# Minibinder design against a MoaD/ThiS family protein

The target is a MoaD/ThiS family protein, or possibly one domain of it, from unclassified Candidatus Bathyarchaeota.

Target sequence: MDGVRVKVRFYARLRELIGVEELVLELDDSDFSFLIDKLREVLGRKAEYIFADDLAPRHGLLFSVNDRLIHPSRLKSLELKDRDIVDIMPPPSGG

Starting binder: MLTEREIKMIEALELIEQISELVIVYRASGKYPGDDRHYARLRKRLAKTLKERFGIEVPPVEQLQ

Modelled complex:
Amino acid sequence: MDGVRVKVRFYARLRELIGVEELVLELDDSDFSFLIDKLREVLGRKAEYIFADDLAPRHGLLFSVNDRLIHPSRLKSLELKDRDIVDIMPPPSGG
Amino acid sequence: MLTEREIKMIEALELIEQISELVIVYRASGKYPGDDRHYARLRKRLAKTLKERFGIEVPPVEQLQ
Repeated sequence: MDGVRVKVRFYARLRELIGVEELVLELDDSDFSFLIDKLREVLGRKAEYIFADDLAPRHGLLFSVNDRLIHPSRLKSLELKDRDIVDIMPPPSGG
Repeated sequence: MLTEREIKMIEALELIEQISELVIVYRASGKYPGDDRHYARLRKRLAKTLKERFGIEVPPVEQLQ
């Protein structure tokens, strides 16, 4: 089983809430759910800024992989590759 | 079952939705200047895809100033 090493970068208000600009994570496998699991493990309660209780991404967050924006309907089937760069961007309005 | 034409149409609609979201995020990013370059780059990449694959013209993000 090959490990997958990704870099996750946080933007704008999310960067302030998480407290770091980026993390380097070693995932157990390539599926997007393993990124969710690792983020929850590393961030603890702060993962709540990114994922709801049912582990769905918070409404309005934007995700990109290697500067390609990923439509929300395609996150569930996302496969990550070794050395991928994942950007997580909050919605524009605090409101 | 989706035809090839229907799949291509769905892809174009997804890209149009995403580029609209990026415009909103870009305009709201003023207090994070380094971040707006990232959003502009993402929009530019999507605009290029829309033009090359679908023939759809959108203005570059730098013209939104």

Every structure here, and every gain, loss or lack of change, is a computed estimate rather than a measurement.

## The binder's helices and connecting loop

The first candidate, D35N with L46I, has lower predicted affinity than the starting baseline. Binder D35, in helix 2, rests on target Y11, hydrogen-bonds to the A12 backbone and forms a salt bridge with R15, while binder L46 only grazes target L69. The candidate cannot be placed reliably, but asparagine lacks the charge for that bridge, a plausible cost.

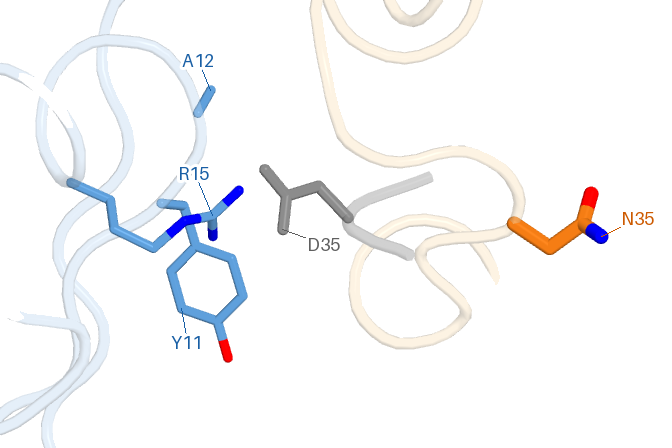
D35N overlaid on the baseline pose by target Y11, A12 and R15, with the old side chain gray, the new one orange and target residues blue. Only one of the repeated predictions is pictured each time, with dashes for its possible hydrogen bonds; some don't hold up in repeat predictions, and the text doesn't count them.

Combining E14P, D35A and L46A is predicted to be damaging. Binder E14, in helix 1, lies against target H71 and pairs with R74. Proline removes that charge and tends to break helices, and alanine at 35 offers no polar group. With the pose uncertain, either could be responsible.

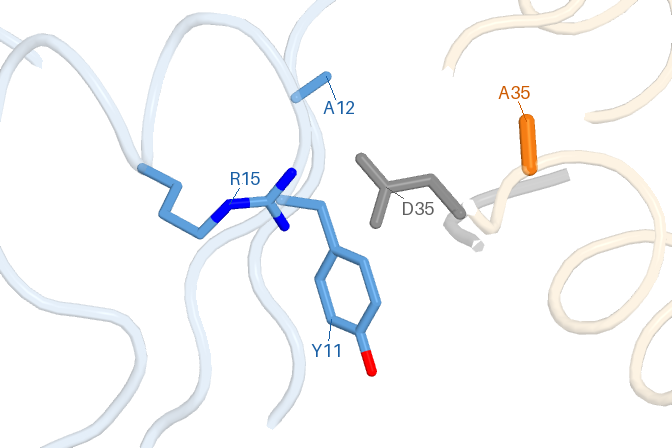
D35A overlaid on the baseline pose, with target Y11, A12 and R15.

E14D with L42M underperforms in silico, and no dependable pose emerges. Aspartate keeps the charge but shortens the reach toward target R74. Binder L42 sits against target S64, D67 and M89, where a more flexible methionine may fit less snugly.

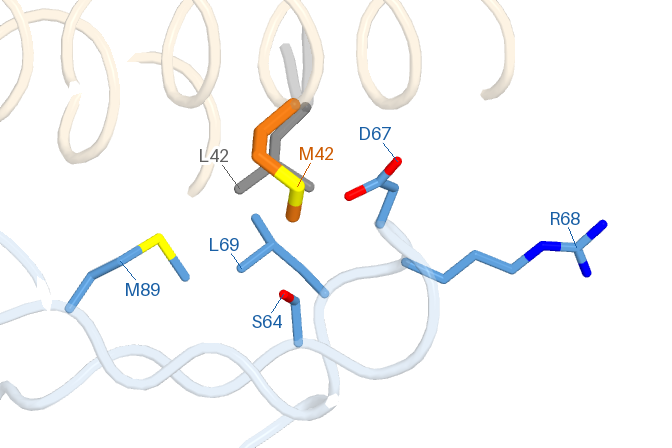
L42M among target S64, D67, R68, L69 and M89.

Predicted affinity is lower for I24G, D35S and R45H together. In the baseline, binder I24 leans on target P92, and binder R45 hydrogen-bonds to the backbone of target D67, despite the like-charged R68 nearby. The new contacts are unresolved, though glycine can loosen a helix, serine drops the charge at 35 and histidine has less reach than arginine.

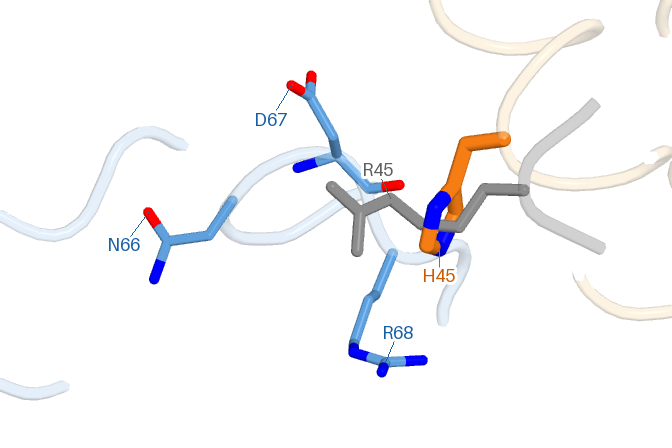
R45H beside target N66, D67 and R68.

The Y32K and L42Y candidate also underperforms in silico. Binder Y32, in the loop between the helices, covers target A12 and E16 and hydrogen-bonds to E16. Lysine could pair with that acid but has no ring to pack, and tyrosine may crowd the site at 42. The pose is too uncertain to check either idea.

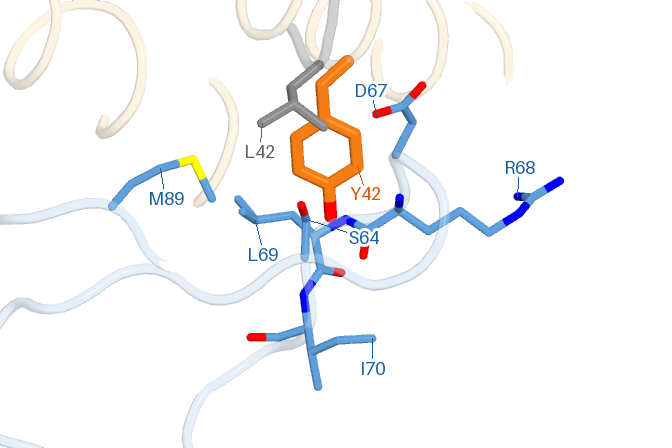
L42Y overlaid on the baseline pose, with target S64, D67, L69 and M89 among its neighbours.

## Helix 1 and the target's L62, L69 and P92

K8A with V25A is predicted to be damaging, and leaves the binder without a settled position. Binder K8 has no lasting contact with the target, whereas V25 touches both target L62 and P92. Trimming that nonpolar contact is the likelier cause.

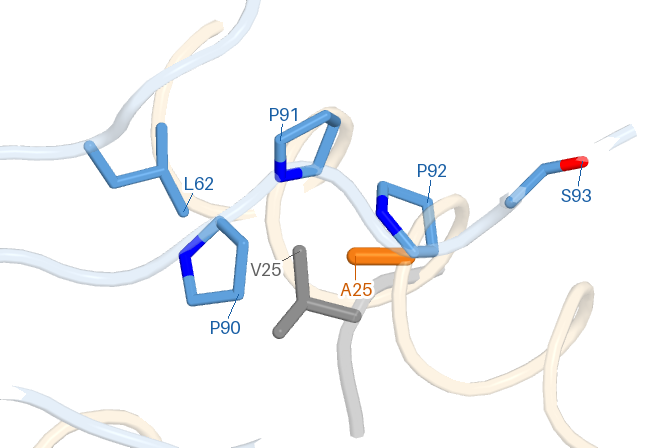
V25A overlaid on the baseline pose, near target L62 and P90 to S93.

Swapping in E21M and L22N lowers predicted affinity. Binder E21 lies on target L62, and binder L22 on target L69. Methionine looks compatible with a leucine neighbour, but polar asparagine is a poor partner for one. No reliable pose shows what either does.

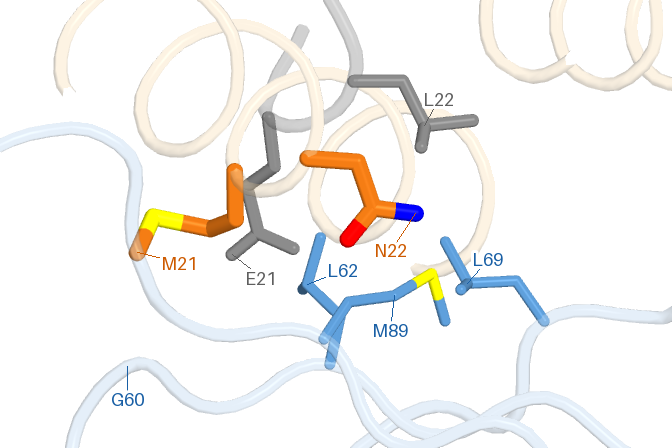
E21M and L22N overlaid on the baseline pose, with target G60, L62, L69 and M89.

## Around the target's Y11 to E16

The candidate carrying I24N, Y32M and D35E underperforms in silico, with its placement unclear. It puts a polar group where the binder met target P92 and removes the hydroxyl that bonded to target E16. Glutamate keeps the charge at 35, but its extra length may not suit both the target's A12 backbone and R15.

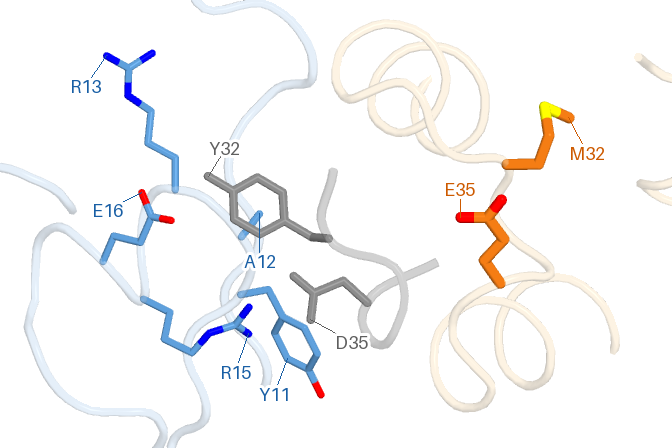
Y32M and D35E overlaid on the baseline pose, beside target Y11, A12, R13, R15 and E16.

Predicted affinity again falls with E17N and Y32M. Binder E17 hydrogen-bonds to target H71, which the shorter asparagine may not reach, and methionine cannot reproduce tyrosine's bond to target E16. The model offers no trustworthy pose to confirm this.

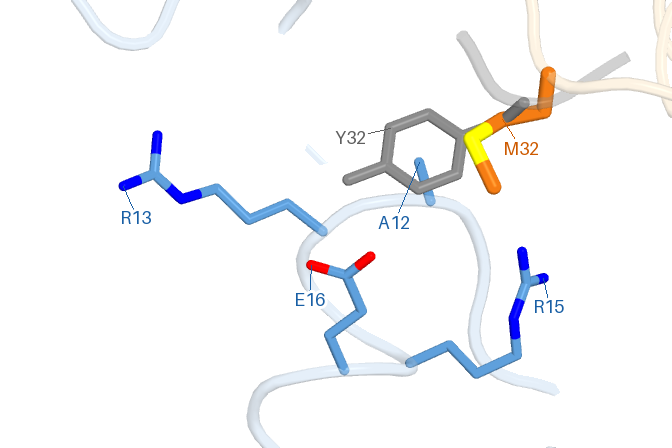
Y32M overlaid on the baseline pose, with target A12, R13, R15 and E16.

E17S, L22M and Y32N are jointly predicted to be damaging, and their contacts remain undetermined. Serine is shorter still for reaching target H71, and methionine changes the shape offered to target L69. Asparagine can hydrogen-bond but, like lysine and methionine, lacks the broad ring that may matter at binder position 32.

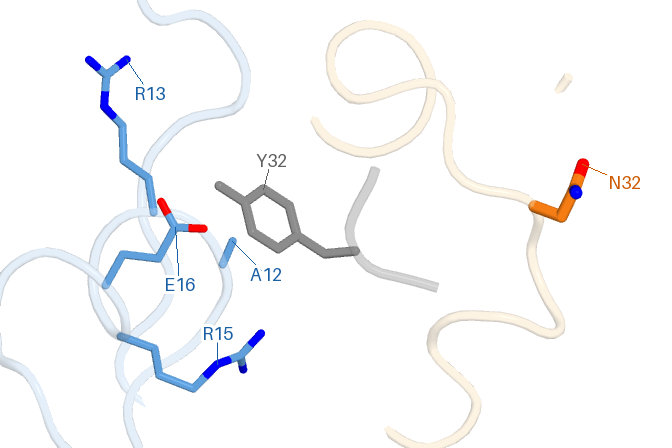
Y32N overlaid on the baseline pose, with target A12, R13, R15 and E16.

D35N, now paired with R41G, underperforms in silico. Binder R41 forms a salt bridge with target D67, although it also lies near the positive R9. These swaps remove the charges behind the bridges to target R15 and D67, which may explain why no clear pose forms.

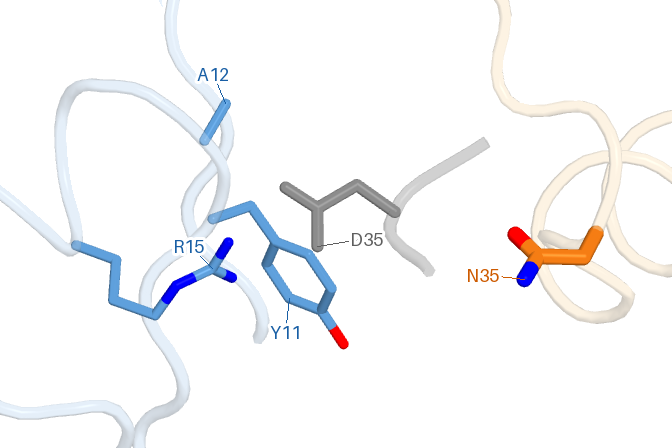
D35N overlaid on the baseline pose, beside target Y11, A12 and R15.

## Helix 2 and the target's strands

For E14Q with H38M, predicted affinity is lower and the pose is doubtful. Glutamine cannot form the salt bridge to target R74. Binder H38 rests on target Y11 and D87, and methionine replaces its flat ring with a flexible chain, so either swap could contribute.

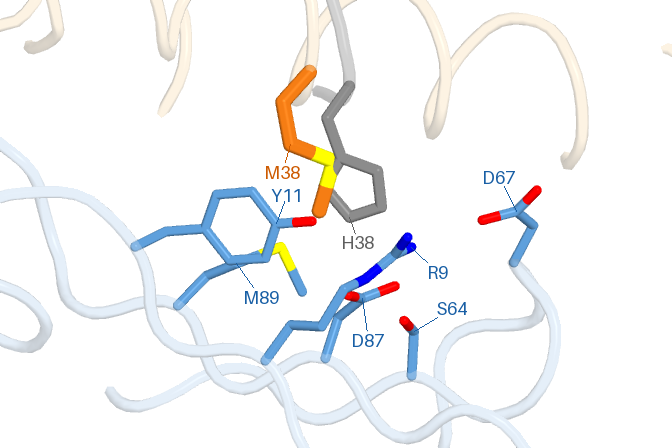
H38M with target R9, Y11, S64, D67, D87 and M89.

Y39F with R43Y outperforms in silico and becomes the baseline. Binder F39 lies on target M89 as tyrosine did, and losing the hydroxyl may suit that nonpolar neighbour. Position 43 holds no steady target contact before or after, and binder L22 loses its contact with target L69. The contacts do not clearly explain the gain.

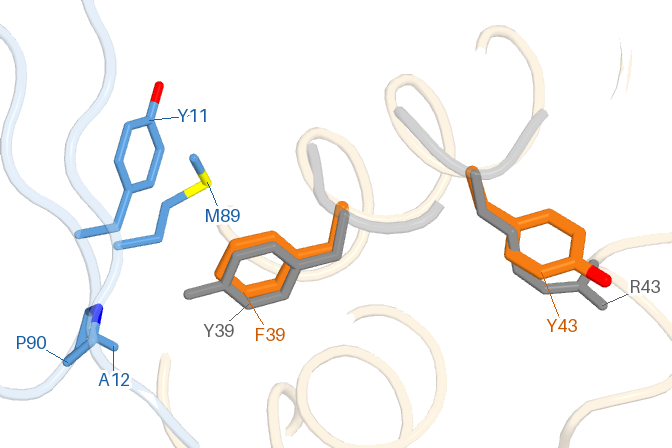
Y39F and R43Y, with target Y11, A12, M89 and P90.

K8A with H38F is predicted to be advantageous, and both swaps carry forward. Binder position 8 still makes no lasting contact. F38 keeps histidine's contacts with target Y11 and D87 and also reaches M89. A larger, less polar ring plausibly fills this patch better, although H38F is not tested alone.

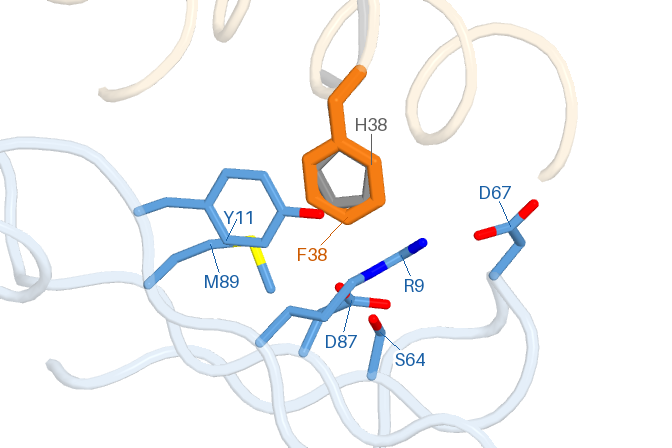
H38F with target R9, Y11, S64, D67, D87 and M89.

Predicted affinity is much lower with I24L, R41K and L42R, and the pose becomes unreliable. Leucine alters the shape facing target P92, and lysine may pair differently with target D67. The sharpest chemical change is at binder position 42, where a long, charged arginine replaces the leucine lying against target D67 and M89.

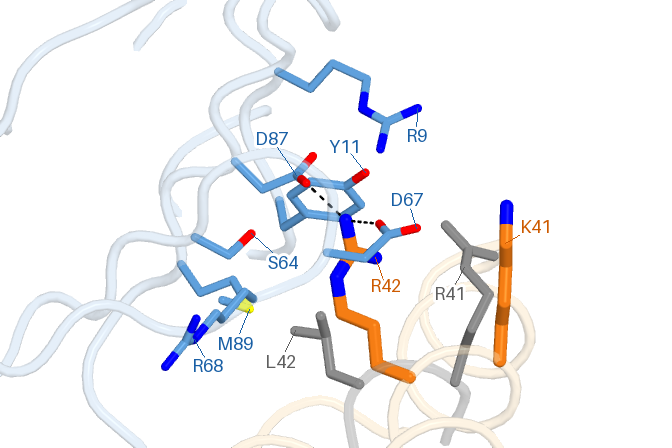
L42R and R41K, with target R9, D67, R68 and M89 among the residues drawn.

I24M, F38I and F39L together underperform by a wide margin in silico. In the baseline, both binder phenylalanines lie on target Y11 and M89, F38 also touches D87, and I24 meets P92. No credible pose remains. All the replacements are hydrophobic, which suggests that shape, perhaps that of the rings, matters as well.

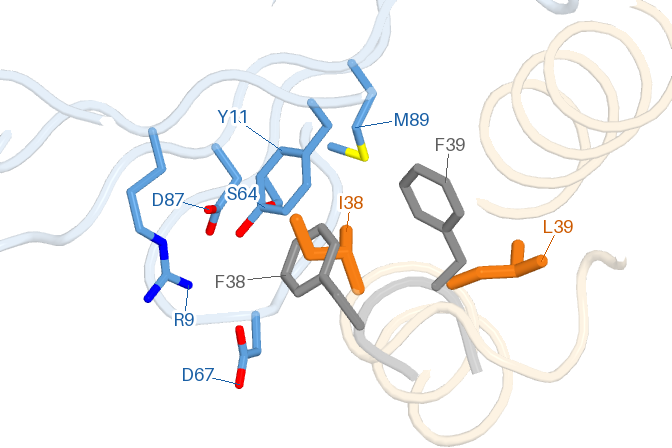
F38I and F39L overlaid on the baseline pose, near target Y11, D87 and M89.

## Positions away from the target

D36L, V61A and Q63E give much higher predicted affinity, and this candidate becomes the baseline. None of these binder positions, 36 in helix 2 or 61 and 63 in the tail, holds a steady target contact before or after.

The pose shifts, however. Binder E11 now lies on target H71, hydrogen-bonds to S73 and forms a salt bridge with R74. Binder E14 gives up its packing on H71 and its bridge to R74, and E17 loses its hydrogen bond to H71. The swaps may act indirectly through the binder's own fold, but the contacts do not show how, or which swap matters.

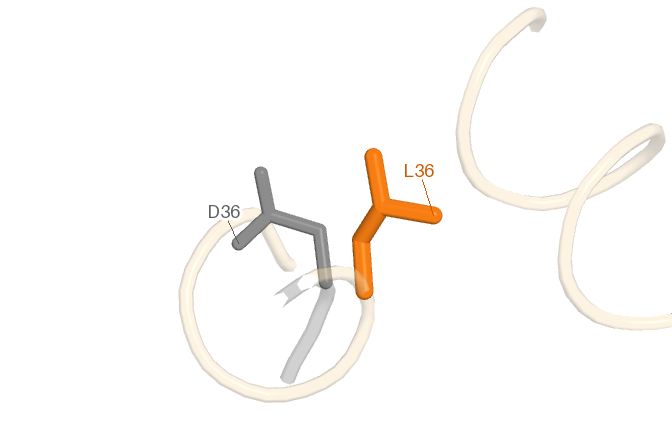
D36L, with no target residue close enough to be drawn.

## What the predictions favor

The best design is this last candidate, with a confidently modelled interface and far higher predicted affinity than the start. It carries K8A, D36L, H38F, Y39F, R43Y, V61A and Q63E.

Final binder: MLTEREIAMIEALELIEQISELVIVYRASGKYPGDLRFFARLYKRLAKTLKERFGIEVPPAEELQ

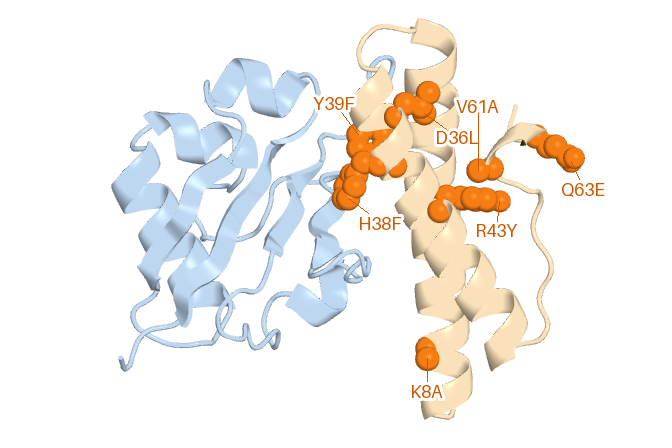
The final complex, with the target pale blue, the binder pale orange and side chains that differ from the start as orange spheres.

Because swaps always come in groups, the preferences at each position are inferences. The predictions favor phenylalanines at binder positions 38 and 39 over target Y11 and M89, with leucine at 42 against S64, D67, L69 and M89. Helix 1 supplies further nonpolar cover: in the final pose, binder L15, I19, L22 and V25 span the target's L69, I70, L62 and P92, and binder Y26 meets target A12.

Around this core, the models favor matched polar partners. Binder D35 pairs with target R15 and the A12 backbone, Y32 with target E16, and R41 and R45 with target D67. Acids at binder positions 11 and 14 face the target's H71, S73 and R74.

The predictions argue against replacing D35, even with asparagine or glutamate, and against losing the rings at 32, 38 or 39. They also disfavor bulk or charge at 42, and smaller or polar residues along the nonpolar face of helix 1. Positions that do not touch the target still deserve attention, since changing them can reseat the modelled interface.